# Reading a minibinder interface, mutation by mutation

Our target was the SUF system FeS cluster assembly protein from the Terrabacteria group.

Target sequence: MDLKTLYRSVIMDHYKNPKNKGLINDDSYLTVHLNNPTCGDDLIVQLLIKDSKIIDLKQQGKGCSICCASASVASELLKNKDIFEAKELIQTFYDMLTGEEIKDKSVLEDALAFEGVGQFPARIKCATLAWKAYEKGLNPLEGEQNNE

Starting binder sequence: DIFAYIEFVIEEGKLDEAQKEEILRQLRRFPFRWRVALVQLIELAEGARTPEERALAEEMYELFREAAERGVQPDTERVERLVEEAERRARRRQ

Structure prediction before any mutation:
Amino acid sequence: MDLKTLYRSVIMDHYKNPKNKGLINDDSYLTVHLNNPTCGDDLIVQLLIKDSKIIDLKQQGKGCSICCASASVASELLKNKDIFEAKELIQTFYDMLTGEEIKDKSVLEDALAFEGVGQFPARIKCATLAWKAYEKGLNPLEGEQNNE
Amino acid sequence: DIFAYIEFVIEEGKLDEAQKEEILRQLRRFPFRWRVALVQLIELAEGARTPEERALAEEMYELFREAAERGVQPDTERVERLVEEAERRARRRQ
Repeated sequence: MDLKTLYRSVIMDHYKNPKNKGLINDDSYLTVHLNNPTCGDDLIVQLLIKDSKIIDLKQQGKGCSICCASASVASELLKNKDIFEAKELIQTFYDMLTGEEIKDKSVLEDALAFEGVGQFPARIKCATLAWKAYEKGLNPLEGEQNNE
Repeated sequence: DIFAYIEFVIEEGKLDEAQKEEILRQLRRFPFRWRVALVQLIELAEGARTPEERALAEEMYELFREAAERGVQPDTERVERLVEEAERRARRRQ
């Protein structure tokens, strides 16, 4: 029994039973759409932010199992967090995948299961897509200036 | 009971695949960091080669058993220290 077995189990559980999946038709939610053309991942996330706190997160998308599982994990970890704490968690997740030094990995909870993905540069984009989408939504009001 | 599996490993050392799957199922009731620590305990106990490694596995086991008897979570700092010690010893053998 090793940690690789545990991590694979966590990823598969999130892929098969995703958290916060499904979009809401509610104008109070901020919607962010990102894709990764290299691997075909396509993801929409929604954020409800009130008084600098993340009240709710939604996610819906298609792609590889890593992208789908990571979206589920990100939505679970970041929900109900203060936006400053959420940004710190997102940066900690990026640092884990790029091999940067991290003082306390345990704050990542289930996201720690993605630690081994950092050895595969092509998969890092899959693992980070949802986190980038949520991060874009957390840059309040100024992050959504791309009007067509 | 996950503690019965851990006692078995400490004494006899090897799990089969069916036992591993059952352990993973039982671990889902624990917070993630405890799942990590319990898996590391099992790995250490399965691979223990020295009296020091076996004593470390026994110390980790007692920490979780004591917490379970009181109906509380194990002491986080002690768990983290034991996990770090286990990782350090494993690296030295390589």

All structures and binding effects here were predicted by computation, and none was measured in an experiment.

## Trial 1

We began in the binder's third helix with phenylalanine 32 to glutamate, which ranked worse than the starting design. The ring had rested against the target's Tyr7, Glu109, Asp110 and Leu112, whereas the mutant could not be placed reliably on the target. A likely reason was that glutamate removed a hydrophobic surface and brought negative charge toward acidic neighbours. The starting design remained the current lead.

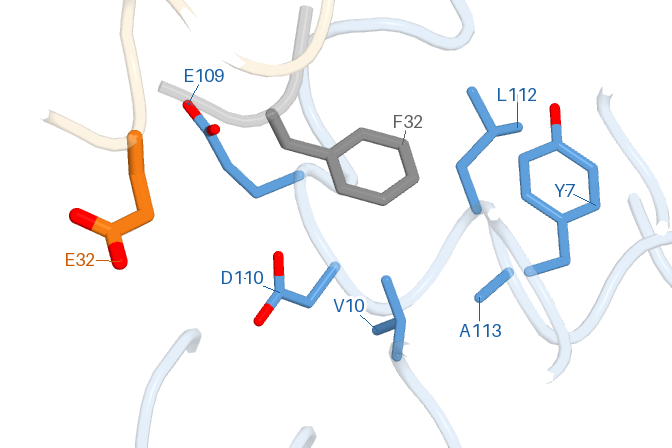
Binder phenylalanine 32 (gray, old) to glutamate (orange, new), overlaid on the earlier pose, with target Tyr7, Val10, Glu109, Asp110 and Leu112 in blue. Only one of the repeated predictions is pictured each time, with dashes for its possible hydrogen bonds; the text goes by what most predictions agree on, which may be fewer bonds.

## Trial 2

Next came arginine 28 to serine, arginine 33 to glutamine and arginine 35 to histidine, together a predicted loss. Binder Arg28 and Arg35 had formed salt bridges with target Asp13 and Asp110, respectively, while binder Arg33 had only grazed target Ser106. No dependable binding arrangement emerged afterward. Stripping positive charge from opposite an acidic surface was a plausible cause, though we could not divide the blame among the mutations.

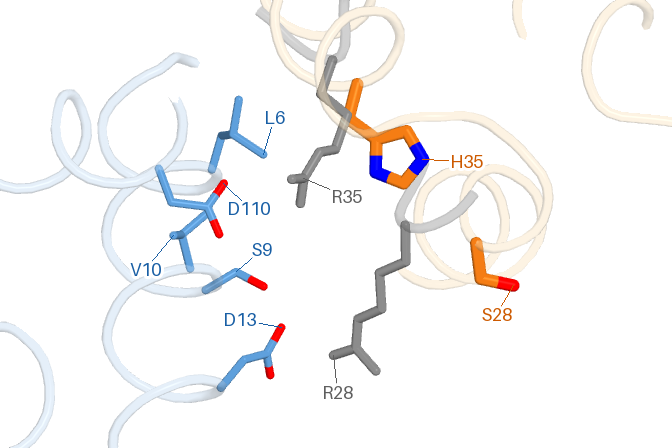
Binder arginine 35 to histidine and arginine 28 to serine, overlaid on the earlier pose, with target Leu6, Asp13 and Asp110.

## Trial 3

Valine 39 to isoleucine was predicted to be harmful. In the third helix, the binder's valine had nestled among target Met1, Asp2, Leu3 and Leu6. With isoleucine, the binder's placement became uncertain. The chemical difference was just one methylene group, which suggested that this site had little room to spare.

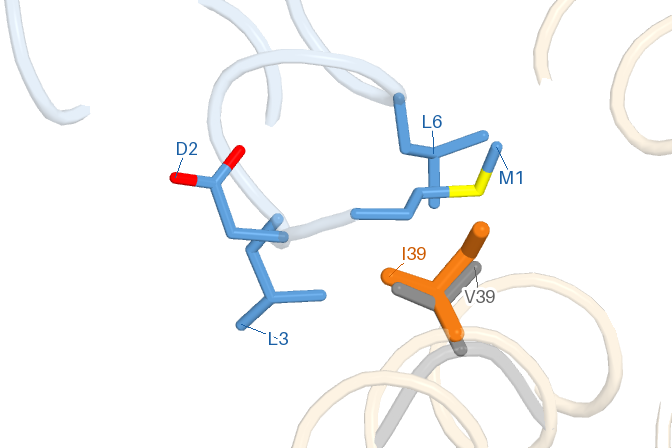
Binder valine 39 to isoleucine, with target Met1, Asp2, Leu3 and Leu6.

## Trial 4

One helical turn away, valine 36 to leucine ranked worse than the current lead. Binder Val36 had leaned on target Leu3, and the mutant gave no trustworthy complex to inspect. Since both side chains were hydrophobic, the difficulty probably lay in leucine's longer reach or different branching.

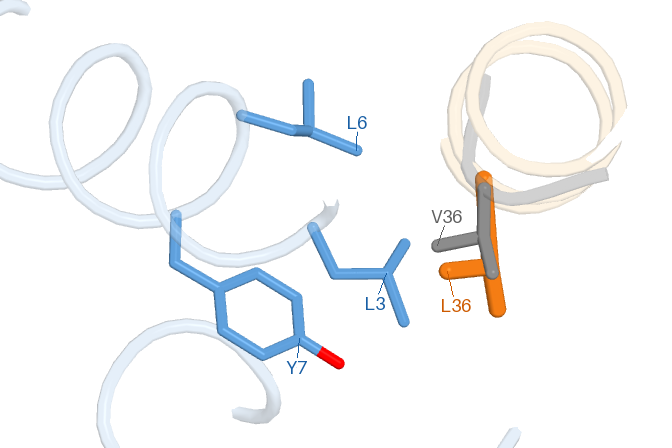
Binder valine 36 to leucine, with target Leu3, Leu6 and Tyr7.

## Trial 5

Glutamate 80 to arginine, in the binder's fifth helix, was predicted to be tolerated, ranking about level with the current lead. Neither side chain made lasting contact with the target, which presumably explained why even a charge reversal mattered so little. The mutation was not kept.

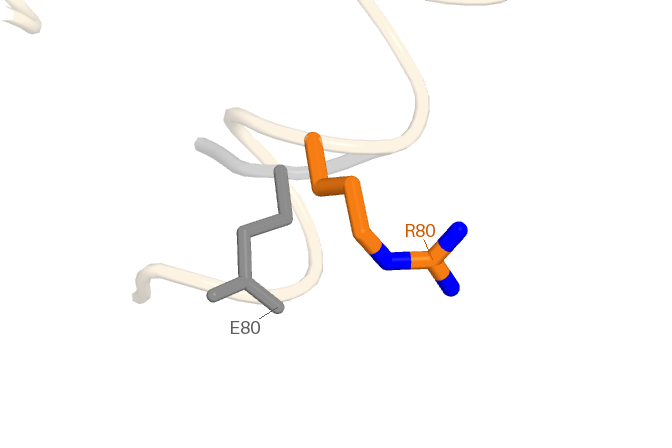
Binder glutamate 80 to arginine, with the old binder overlaid on the new pose and no target residue near enough to draw.

## Trial 6

Phenylalanine 32 to asparagine, arginine 35 to valine and glutamate 43 to leucine were jointly predicted to be damaging. All sat in the binder's third helix. Phe32 had covered the patch around target Tyr7 and Leu112, Arg35 had lain along target Leu6 while pairing with target Asp110, and Glu43 had touched target Asp2. The new complex was too uncertain to interpret. Lost hydrophobic packing and a lost salt bridge could both have contributed.

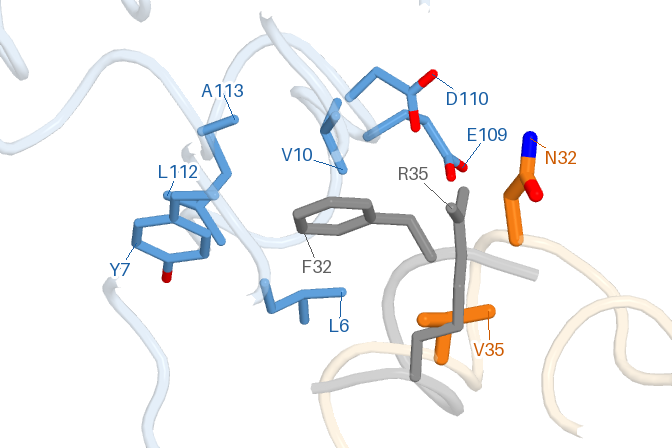
Binder phenylalanine 32 to asparagine and arginine 35 to valine, overlaid on the earlier pose, with target Leu6, Tyr7, Asp110 and Leu112.

## Trial 7

What about phenylalanine 32 to histidine? It ranked worse, and the starting design stayed in place. Where the binder's phenylalanine had met target Tyr7, Glu109, Asp110 and Leu112, histidine yielded no reliable arrangement. An aromatic ring was apparently not sufficient here when that ring was smaller and more polar.

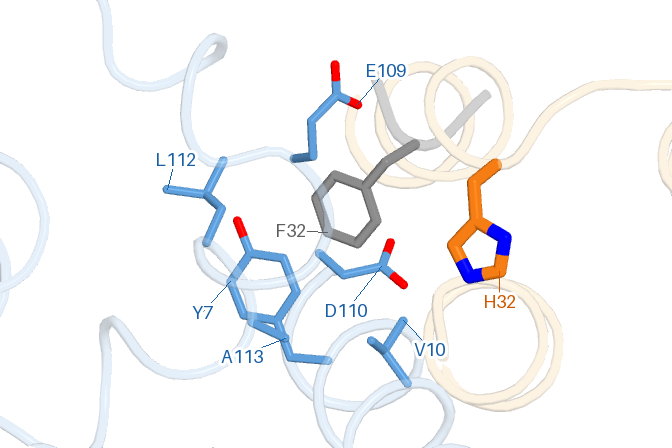
Binder phenylalanine 32 to histidine, overlaid on the earlier pose, with target Tyr7, Glu109, Asp110 and Leu112.

## Trial 8

Phenylalanine 32 to methionine produced a large predicted gain, and this design became the current lead. Binder Met32 kept the ring's contacts with target Tyr7, Glu109, Asp110 and Leu112, and also reached target Leu6 and Val10.

Why might methionine have differed from glutamate, asparagine and histidine? It preserved the hydrophobic character of the position. Compared with phenylalanine, it was also slender and flexible, so it may have settled more comfortably among the target's side chains than a rigid ring could.

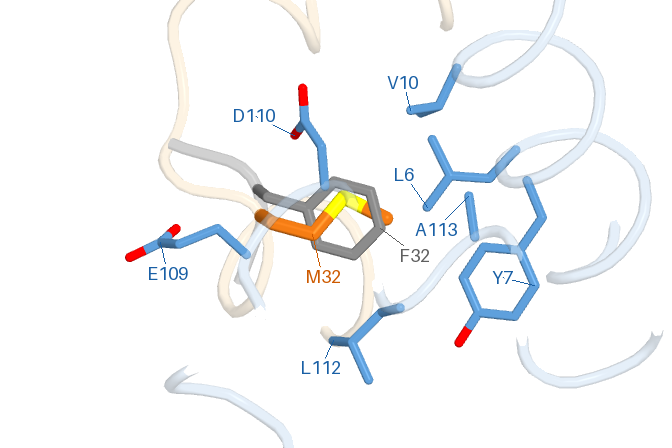
Binder phenylalanine 32 to methionine, with target Leu6, Tyr7, Val10, Glu109, Asp110 and Leu112.

## Trial 9

With Met32 carried forward in the binder, leucine 24 to aspartate ranked far worse and was discarded. From the second helix, the leucine had pressed against target Met1, Leu6 and Ser9. Aspartate merely brushed Met1 and Ser9. Binder Arg28 gained a hydrogen bond to target Ser9, but binder Lys20 let go of target Met1, and binder Arg35 lost its salt bridge to target Asp110. A short, charged side chain on this largely hydrophobic patch seemed to unsettle the wider interface.

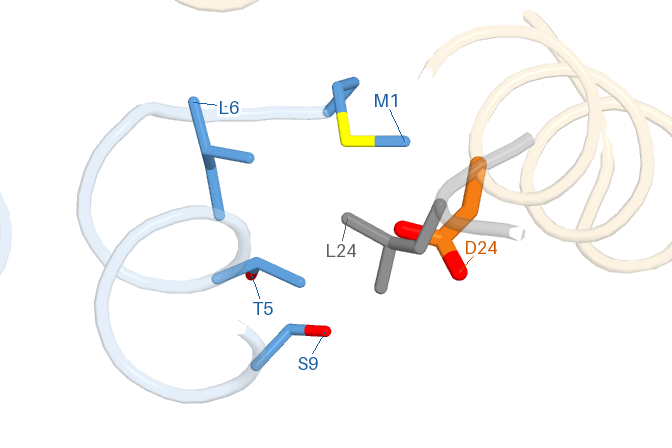
Binder leucine 24 to aspartate, with target Met1, Thr5, Leu6 and Ser9.

## Trial 10

Lysine 20 to glutamate, leucine 63 to alanine and glutamate 87 to arginine were together predicted to be advantageous, and all three entered the current lead. Binder position 20, in the second helix, lay against target Met1 both before and after. Binder positions 63 and 87, in the fourth and fifth helices, had no persistent target contact in either form. Meanwhile, binder Met32 lost touch with target Val10 and Asp110. The contacts did not explain the gain, and no single mutation could take the credit.

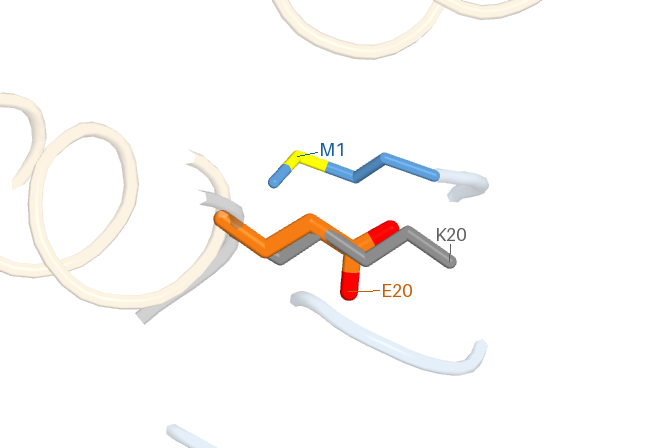
Binder lysine 20 to glutamate, with target Met1.

## Trial 11

Isoleucine 2 to leucine, in the binder's first helix, was a predicted loss against the current lead. Neither residue engaged the target consistently, and binder Met32 actually regained its contact with target Val10. An effect on the binder's own packing was conceivable, but the interface offered no clear explanation.

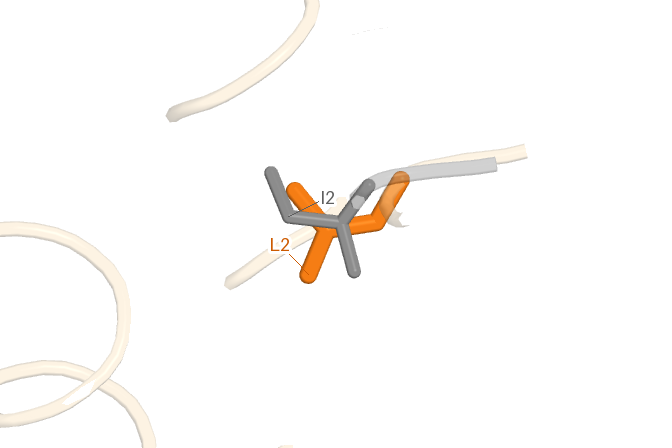
Binder isoleucine 2 to leucine, with no target residue close enough to show.

## Trial 12

The combination of glutamine 19 to leucine, tryptophan 34 to methionine and arginine 81 to glutamate ranked worse and was set aside. These positions, in the binder's second, third and fifth helices, had no stable target contacts before or after. Elsewhere, binder Gln40 lost its packing against target Leu3. That hinted at an indirect shift, without telling us which mutation caused it.

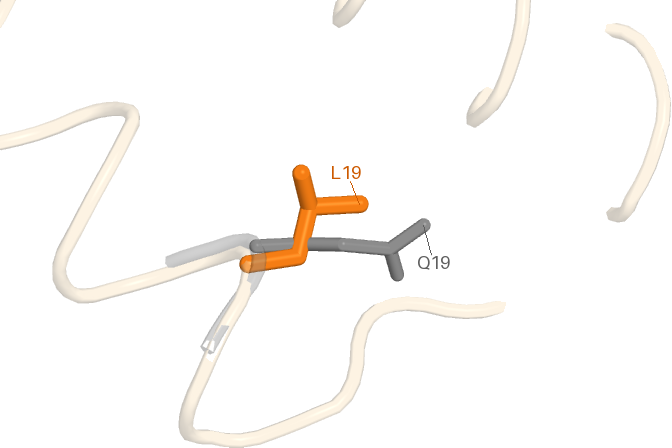
Binder glutamine 19 to leucine, with no target residue within drawing range.

## Trial 13

Methionine 32 to phenylalanine, a return to the starting residue, was predicted to be strongly damaging. In the current lead, binder Met32 touched target Tyr7, Glu109 and Leu112. The ring kept Glu109 and Leu112 but traded Tyr7 for target Asp110, and binder Arg35 came away from target Leu6. We had now seen the preference for methionine in both directions, consistent with a better fit for a flexible chain. Methionine stayed.

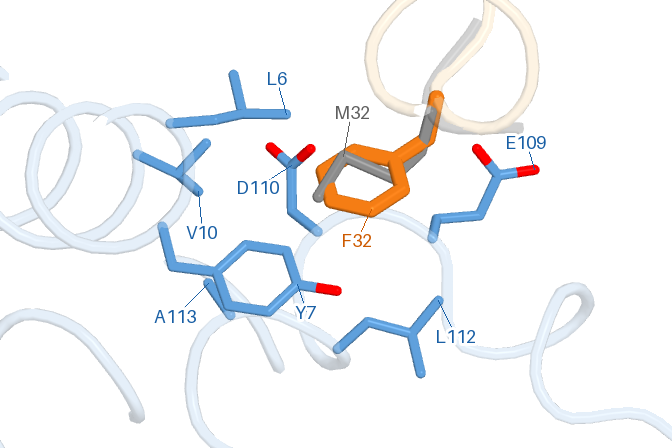
Binder methionine 32 to phenylalanine, with target Leu6, Tyr7, Glu109, Asp110 and Leu112.

## Trial 14

Leucine 24 to glutamate brought a large predicted loss. The binder's leucine had sat against target Leu6 and Ser9, while glutamate met target Met1 instead. Binder Arg28 and Arg33 gained hydrogen bonds to target Ser9 and Ser106, respectively, and binder Met32 reached target Val10. However, the salt bridge from binder Arg35 to target Asp110 disappeared, just as it had with aspartate. A longer acid apparently could not stand in for leucine's hydrophobic packing either.

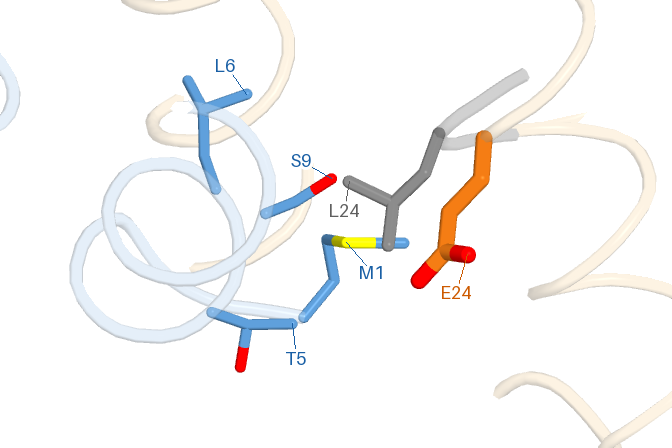
Binder leucine 24 to glutamate, with target Met1, Thr5, Leu6 and Ser9.

## Trial 15

Proline 51 to alanine was predicted to be harmless, with essentially no change in rank. This position in the binder's fourth helix made no sustained target contact with either residue, and proline's backbone constraint seemed dispensable. The current lead was left as it was.

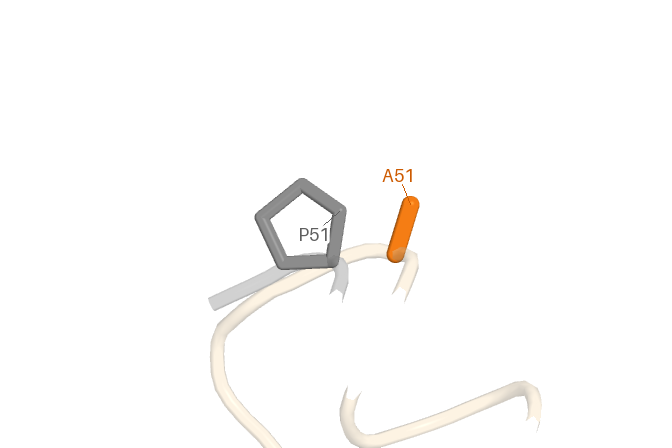
Binder proline 51 to alanine, with no target residue near enough to appear.

## Trial 16

Isoleucine 10 to valine, phenylalanine 30 to tyrosine and arginine 81 to glutamate together ranked about the same as the current lead and were not adopted. They lay in the binder's first helix, a loop and the fifth helix, without regular target contacts before or after. Binder Met32 recovered its contacts with target Val10 and Asp110, a reminder that extra contacts did not necessarily mean a predicted gain.

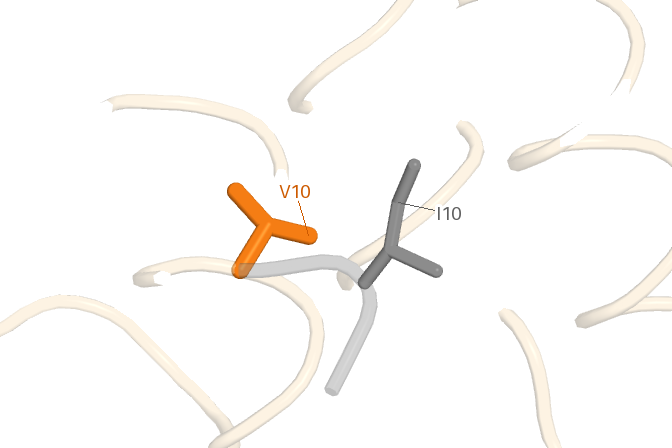
Binder isoleucine 10 to valine, with the old binder overlaid on the new pose and no target residue close enough to draw.

## Trial 17

Arginine 33 to histidine, in the binder's third helix, was predicted to be harmful. Arginine had only skimmed target Asp104 and Ser106. Histidine packed against Ser106, and binder Met32 added contacts with target Leu6, Val10 and Asp110. Packing therefore did not account for the loss. Perhaps arginine's positive charge had helped near the acidic target loop, even without a salt bridge. The arginine was retained.

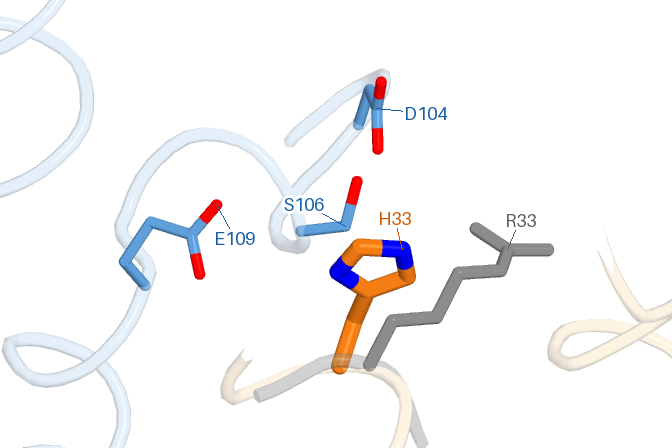
Binder arginine 33 to histidine, with target Asp104, Ser106 and Glu109.

## Trial 18

Leucine 24 to proline, leucine 27 to methionine and glutamate 43 to glutamine ranked far worse as a group. Binder Pro24 kept target Ser9 but exchanged target Leu6 for Met1, and binder Met27 lost leucine's faint touch on Leu6. Binder Gln43 hydrogen-bonded to the backbone of target Met1, where glutamate had only grazed target Met1, Asp2 and Leu3.

Elsewhere, binder Met32 gained target Leu6, while binder Glu20 and Gln40 lost target Met1 and Leu3, respectively. Proline may have distorted the second helix, but its effect was not isolated.

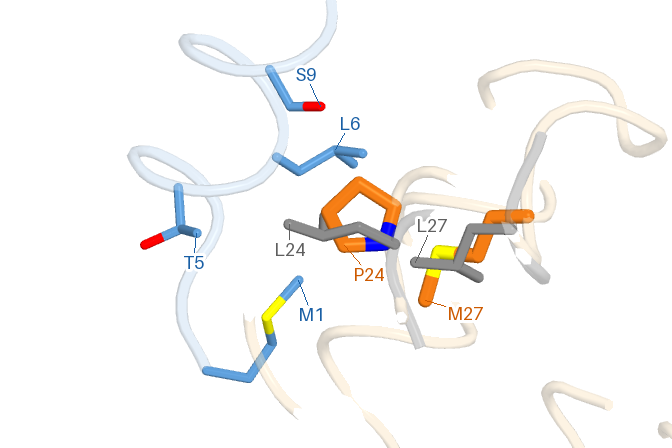
Binder leucine 24 to proline and leucine 27 to methionine, with target Met1, Thr5, Leu6 and Ser9.

## The final design and what the predictions favored

The best design was the one from trial 10, which ranked far better than the start and had a confidently predicted interface. It carried phenylalanine 32 to methionine, lysine 20 to glutamate, leucine 63 to alanine and glutamate 87 to arginine.

Final binder sequence: DIFAYIEFVIEEGKLDEAQEEEILRQLRRFPMRWRVALVQLIELAEGARTPEERALAEEMYEAFREAAERGVQPDTERVERLVEEARRRARRRQ

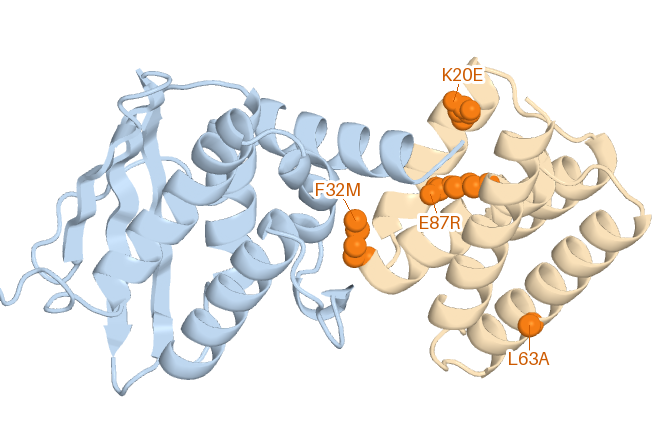
The whole final complex, with the target in pale blue, the binder in pale orange and side chains that differ from the start as orange spheres.

So what did this target want from a binder? The predictions favored well-fitted hydrophobic side chains on the second and third helices. The clearest cases were a flexible methionine at binder position 32, against target Tyr7, Glu109 and Leu112, and leucine at binder position 24, against target Leu6 and Ser9. Compact valines were preferred at binder positions 36 and 39, beside target Leu3.

Around that core, the predictions favored keeping binder Arg33, along with Arg28 and Arg35 opposite target Asp13 and Asp110, although those two arginines were only ever mutated in groups. Binder Glu20, Ile23 and Ile42 packed around target Met1, binder Glu46 hydrogen-bonded to its backbone, and binder Gln40 met target Leu3. None of these supporting positions was tested alone.

The choices to avoid, according to the predictions, were polar or rigid aromatic side chains at binder position 32, acids and probably proline at 24, larger side chains at 36 and 39, and the removal of positive charge facing the target's aspartates.